# Editing a minibinder against a Bifidobacterium MerR regulator

The starting design is a 64-residue, three-helix minibinder that lays its first helix along the target, a MerR-family transcriptional regulator from Bifidobacterium, or possibly one domain of it. All structures and binding effects here are computed, not measured, and may be mistaken.

Target: MTLTQYDTCEPIDAQAADIVPDVMAERWSPRWHTIREASLYCGLSESTLRYYEQVGIISGIRRDPISGHRIYDDDDLAALTTISCLSATGMPLADMREYMAQRSSGKVGAQGEVELLQRQRDRLEAERNFLEARSEYVGLKIQYWAAVADGDDELAGEIGAKAAKKAETLGQQASMRQHNVK

Starting design: SDEPAREGETEAEWAARIKLNVNSRLTAREVEQTGSREGAMRILEATRASDPALYDKVMERLRQ

In silico complex, binder last:
Amino acid sequence: MTLTQYDTCEPIDAQAADIVPDVMAERWSPRWHTIREASLYCGLSESTLRYYEQVGIISGIRRDPISGHRIYDDDDLAALTTISCLSATGMPLADMREYMAQRSSGKVGAQGEVELLQRQRDRLEAERNFLEARSEYVGLKIQYWAAVADGDDELAGEIGAKAAKKAETLGQQASMRQHNVK
Amino acid sequence: SDEPAREGETEAEWAARIKLNVNSRLTAREVEQTGSREGAMRILEATRASDPALYDKVMERLRQ
């Protein structure tokens, strides 16, 4: 059911719908995978997979009763794909844990997911603004040295003042980013 | 493991086979268990967007 929570979707492409035939064959039976196979599937390292289980981001991973090794089924692998995507956005571990904990709660959990994703979007927006500010500062420094090379002392002075003002803003943004990172 | 590496298979080939098998099983199960073609189409469309070669192989397998 993991992917059905994305299913407020438009009508299915008729061509694709025609090719989803009788798939009741034995070959669609559940399969079990090792941690290495899970790593290959989702792109997270084995050590990351163990760590995420330890901190509660993924739960319910079974152990082979004979070997004691972790075994992953298709639902586990689908959940790991979601976790991999959240991790790629830079979402904090606590937020990923909360996301995964309420992912299967349907409507009840949906508003909580919206709030988590809005917070992550805000973090990404702040990072984008900081990146833009740093890029603008570097651009001003390029213009400054170009003016110096041209011998245009008046222009160099004007650009230098703008760069100094931008540097002050960068210091403020860096301080705010440091306090907002959890 | 139910899908161990095959003799002569590179790690990249093994990973590709796991992805093909898992995504095909997830799609097939969605159709079977829910009767919802919309859920299956969502899986297939996401696969097409991110990995068109995998999508083609999944579609080929599901037609069998």

The binder's opening loop lies against target residues Arg31 to His33. Helix 1 covers the target's Leu40 and Tyr41 and forms salt bridges with its Arg36, Asp74 and Asp75. Helices 2 and 3 touch the target between Ile12 and Trp28. Each mutant is made from the running best and compared with it.

## Methionine in place of Leu62

Q: What is the predicted impact of methionine in place of Leu62 on binding strength?

A: It is essentially unaffected. The pose shifts, and this helix 3 residue trades the target's Trp28 for Pro21, apparently one greasy contact for another. Leucine stays.

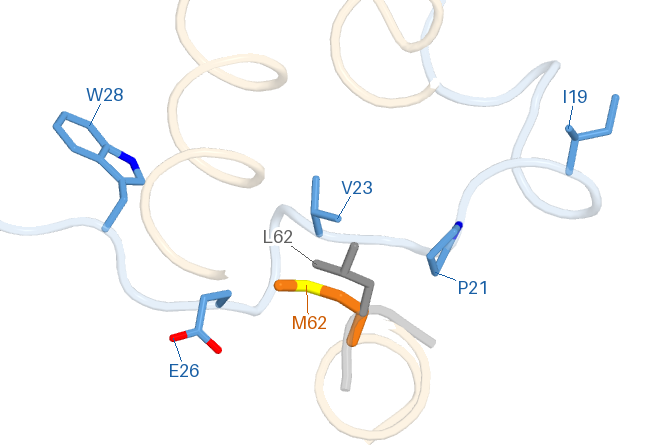
Methionine (orange) in place of Leu62 (gray), with target residues including Pro21 and Trp28 in blue. Throughout, dashed lines are the polar contacts of just the one model drawn; the text counts only contacts that most of the models share.

## Threonine in place of Glu30

Q: How is modelled binding affected by threonine in place of Glu30?

A: It isn't, really. The pose moves, but neither side chain at this helix 1 position holds a steady target contact. Glutamate stays.

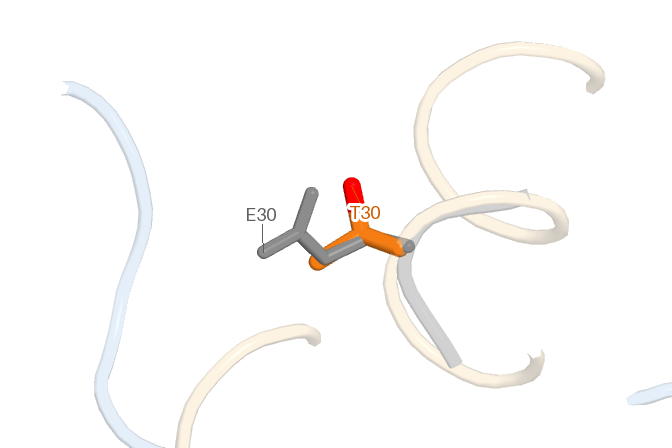
Threonine in place of Glu30, with the old binder laid onto the new pose and no target residue close enough to draw.

## Valine in place of Arg63

Q: What's the expected binding outcome of valine in place of Arg63?

A: No meaningful shift. Both residues rest on the target's Ile19 from helix 3, suggesting that this contact needs no charge. The edit is set aside.

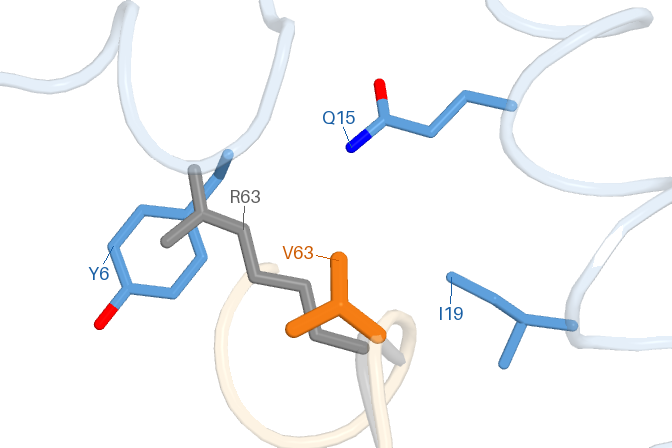
Valine in place of Arg63, near the target's Tyr6, Gln15 and Ile19.

## Arginine in place of Glu38

Q: What does arginine in place of Glu38 do to predicted binding strength?

A: It increases. The helix 2 glutamate only grazes the target's Cys9, and arginine has no steady partner. The pose shifts, however, and binder residues Asn23, Leu26 and Arg37 gain packing on the target's Tyr41, Ala78 and Ala14, respectively. The benefit is probably indirect. This mutant becomes the running best.

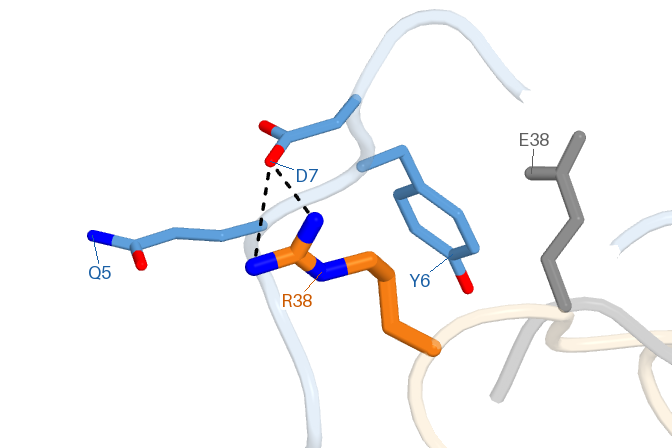
Arginine in place of Glu38, near the target's Gln5, Tyr6 and Asp7.

## Aspartate in place of Glu11

Q: How is predicted binding affected by aspartate in place of Glu11?

A: Negatively. This helix 1 position keeps its salt bridge to the target's Arg36 but loses Leu40, plausibly because aspartate is one carbon shorter. The binder's Asn23 and Leu26 also lose their new packing. Glutamate stays.

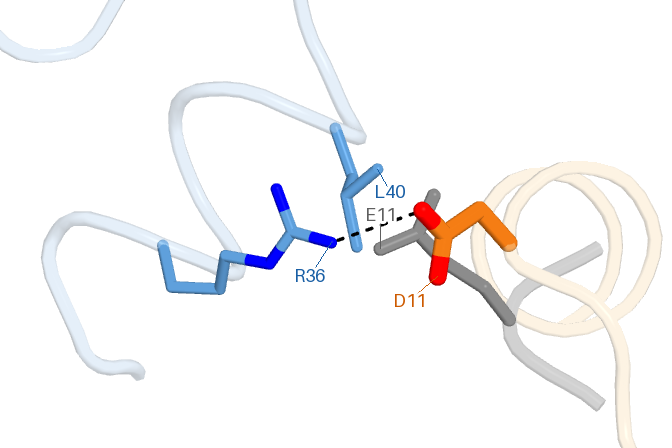
Aspartate in place of Glu11, beside the target's Arg36 and Leu40.

## Histidine in place of Arg29

Q: What's the computed binding outcome of histidine in place of Arg29?

A: A large reduction, and the mutant cannot be placed reliably. Arginine reaches from helix 1 to form a salt bridge with the target's Asp75. Histidine, shorter and mostly uncharged, probably cannot replace it. Arginine stays.

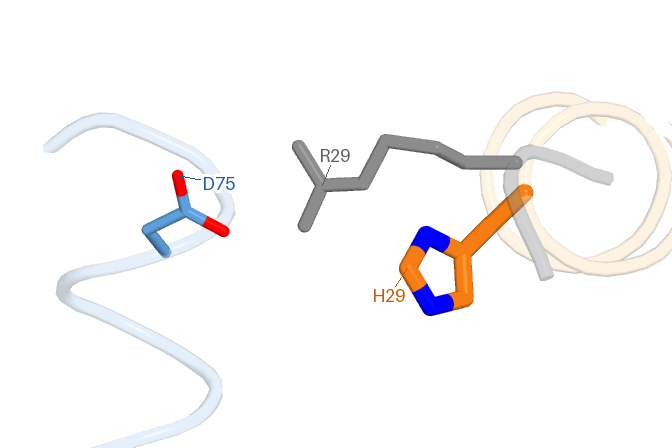
Histidine in place of Arg29, laid onto the earlier pose beside the target's Asp75.

## Glutamate in place of Asp2

Q: What is the impact of glutamate in place of Asp2 on modelled binding strength?

A: It decreases. This loop residue keeps its packing on the target's Arg31 and Trp32 and its hydrogen bonds to the Trp32 backbone, and even adds a salt bridge to Arg31. Elsewhere, the binder gains contacts with the target's Leu40 and His33 but loses packing on Tyr41, Ala78 and Val20. Those losses may outweigh the gains, though the local contacts don't explain the drop. Aspartate stays.

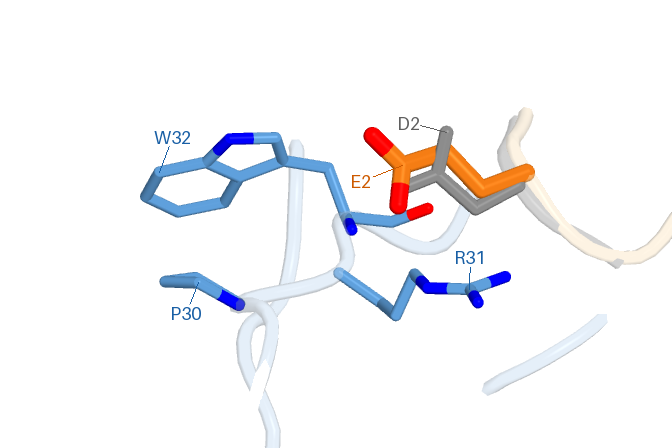
Glutamate in place of Asp2, against the target's Pro30, Arg31 and Trp32.

## Lysine in place of Arg25

Q: How is expected binding affected by lysine in place of Arg25?

A: Very negatively, with no trustworthy pose. The helix 1 arginine pairs with the target's Asp74 and lies against Trp28 and Arg31, despite the latter's like charge. Lysine keeps the charge, so arginine's reach and flat, stackable tip probably matter. The edit is dropped.

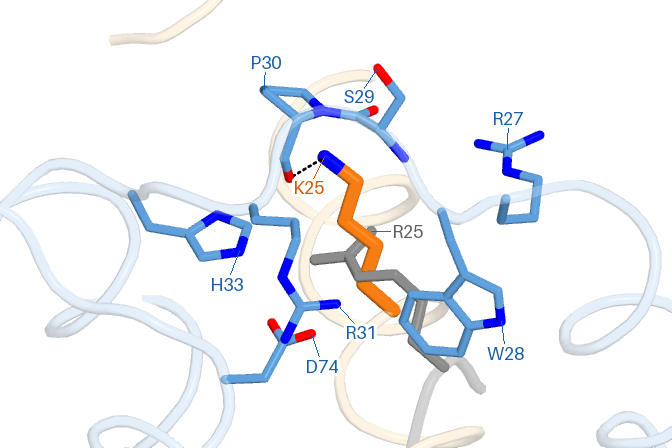
Lysine in place of Arg25, among target residues including Trp28, Arg31 and Asp74.

## Tyrosine in place of Ile18

Q: What's the predicted binding outcome of tyrosine in place of Ile18?

A: A steep reduction, leaving the binding mode uncertain. Isoleucine fits against the target's Glu37 and Tyr41 from helix 1, where a large ring likely finds too little room. Isoleucine stays.

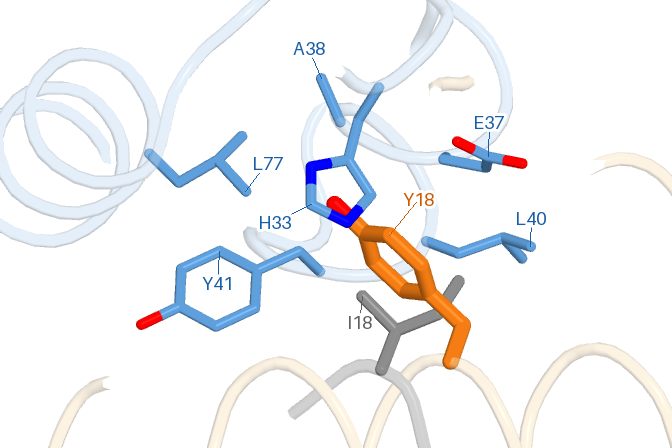
Tyrosine in place of Ile18, laid onto the earlier pose near the target's Glu37, Leu40 and Tyr41.

## Glutamate in place of Ser1

Q: What does glutamate in place of Ser1 do to computed binding strength?

A: It falls sharply, and no dependable pose emerges. Serine, at the tip of the opening loop, hydrogen-bonds to the target's Glu37. A second acid there would plausibly be repelled. Serine stays.

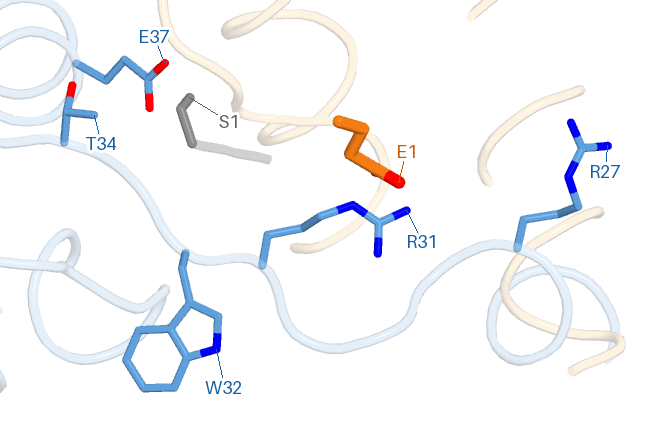
Glutamate in place of Ser1, laid onto the earlier pose near the target's Arg31, Thr34 and Glu37.

## Arginine in place of Trp14

Q: How is modelled binding affected by arginine in place of Trp14?

A: Negatively. The helix 1 tryptophan covers the target's Arg36, Glu37 and Leu40. Arginine keeps Leu40 and forms a salt bridge with Glu37, but loses Arg36. The pose shifts and other contacts rearrange, with binder residues Glu11, Asn23 and Leu26 losing packing. An ion pair seems a poor exchange for the broad ring, so tryptophan stays.

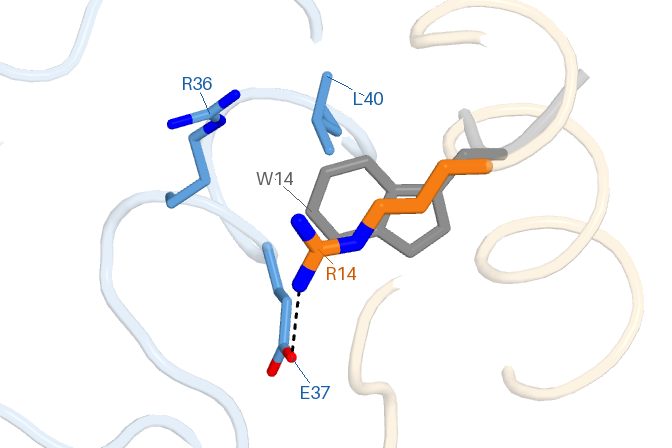
Arginine in place of Trp14, facing the target's Arg36, Glu37 and Leu40.

## Tyrosine in place of Ala40

Q: What's the expected binding outcome of tyrosine in place of Ala40?

A: No real change. From helix 2, alanine touches the target's Ala16 and Val20, and tyrosine adds Ala17, Pro21 and Trp28. Meanwhile the binder's Val31 loses Pro21, and its Ile43 trades Val20 for Trp28. The ring may largely redistribute packing. Alanine stays.

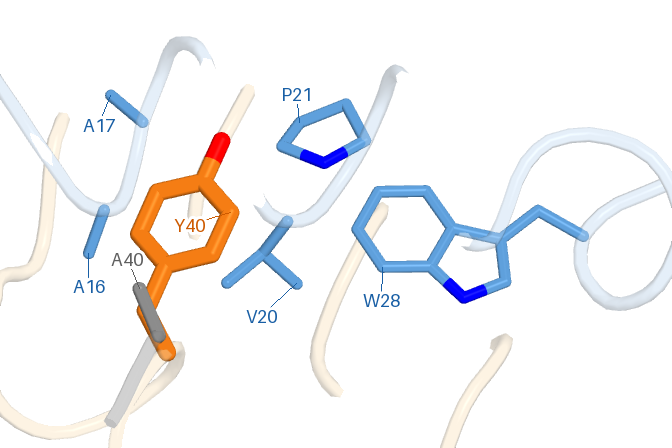
Tyrosine in place of Ala40, among the target's Ala16, Ala17, Val20, Pro21 and Trp28.

## Leucine in place of Ile43

Q: What is the predicted impact of leucine in place of Ile43 on binding strength?

A: It stays about level. This helix 2 residue keeps the target's Val20 and swaps Met24 for Trp28, seemingly an even hydrophobic trade. The binder's Leu26 loses the target's Ala78 without evident cost. Isoleucine stays.

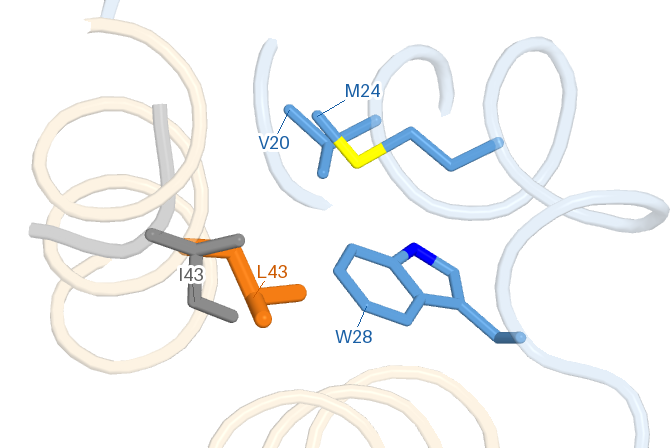
Leucine in place of Ile43, near the target's Val20, Met24 and Trp28.

## Tyrosine in place of Glu11

Q: How is computed binding affected by tyrosine in place of Glu11?

A: It suffers badly, and the complex cannot be modelled with confidence. Glutamate offers charge to the target's Arg36 and a carbon chain to Leu40. Tyrosine cannot form the salt bridge and may crowd the site. Glutamate stays.

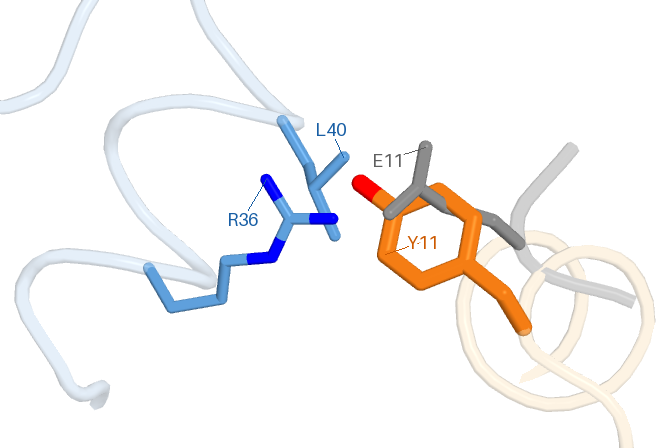
Tyrosine in place of Glu11, laid onto the earlier pose beside the target's Arg36 and Leu40.

## Alanine in place of Val58

Q: What's the modelled binding outcome of alanine in place of Val58?

A: No meaningful shift. Alanine still reaches the target's Val23 from helix 3, so valine's extra bulk seems dispensable. The binder's Leu26 again lets go of the target's Ala78. The running best is unchanged.

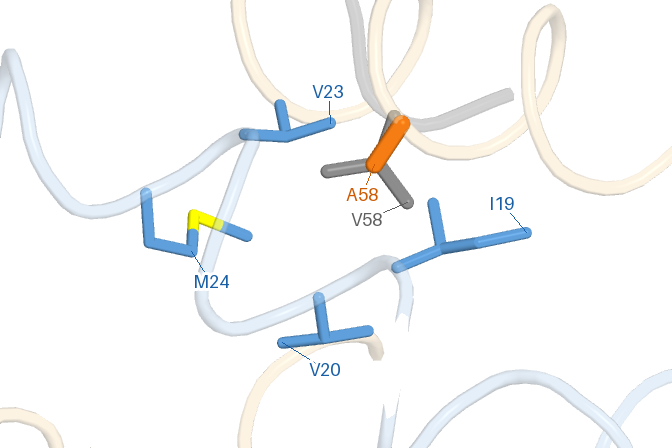
Alanine in place of Val58, near the target's Ile19, Val20, Val23 and Met24.

## Proline in place of Arg37

Q: What does proline in place of Arg37 do to predicted binding strength?

A: It increases greatly. Arginine lies against the target's Asp13 and Ala14, whereas proline has no lasting contact. The pose shifts: the binder's Ile18 gains the target's Leu40, and its Glu32 gains packing and a salt bridge with Arg27. Binder residues Arg25, Leu26 and Val31 lose the target's Trp28, Ala78 and Pro21, respectively. Proline may stiffen the start of helix 2 and favor this new seating, though the contacts don't establish that. This mutant becomes the running best.

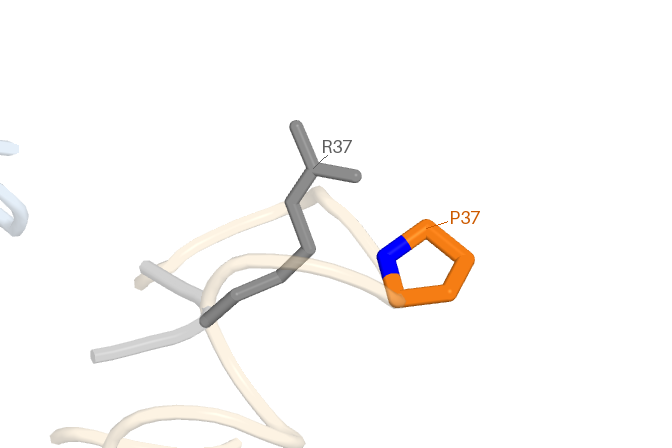
Proline in place of Arg37, with the old binder laid onto the new pose and no target residue near enough to show.

## Aspartate in place of Glu11, alongside Pro37

Q: With Pro37 present, how is expected binding affected by aspartate in place of Glu11?

A: Hardly at all. This time aspartate keeps both the salt bridge to the target's Arg36 and the packing on Leu40. The shifted pose may bring Leu40 within the shorter acid's reach, which would explain why the same edit costs more without Pro37. Glutamate stays.

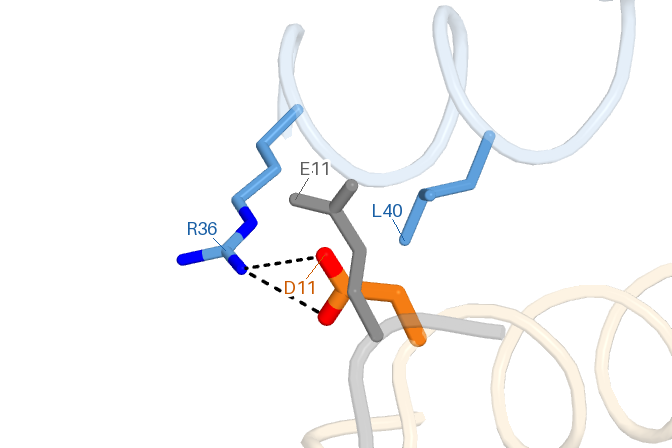
Aspartate in place of Glu11 in the Pro37 design, beside the target's Arg36 and Leu40.

## What this target wants

The best design carries arginine in place of Glu38 and proline in place of Arg37. It is predicted to bind far better than the start, with a confidently modelled interface.

Final design: SDEPAREGETEAEWAARIKLNVNSRLTAREVEQTGSPRGAMRILEATRASDPALYDKVMERLRQ

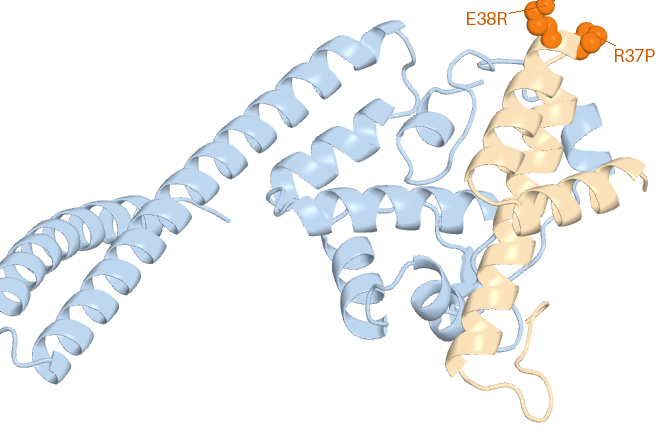
The final complex, with the target pale blue, the binder pale orange and the changed side chains as orange spheres.

The predictions favor an interface carried by the binder's opening loop and helix 1. In the loop, they prefer serine at position 1 for the target's Glu37, and the short Asp2 against its Arg31 and Trp32. Along helix 1, they favor an acid at 11 that reaches both Arg36 and Leu40 on the target, a broad ring at 14, and compact isoleucine at 18 against the patch around Leu40 and Tyr41. Arginines at 25 and 29 suit the target's Asp74 and Asp75.

They disfavor glutamate at binder positions 1 and 2, tyrosine at 11 and 18, arginine at 14, lysine at 25 and histidine at 29. Positions 30, 40, 43, 58, 62 and 63 tolerate the edits tried, without gain. Pro37 and Arg38 are favored despite having no steady target contact, probably because they change how the rest of the binder sits.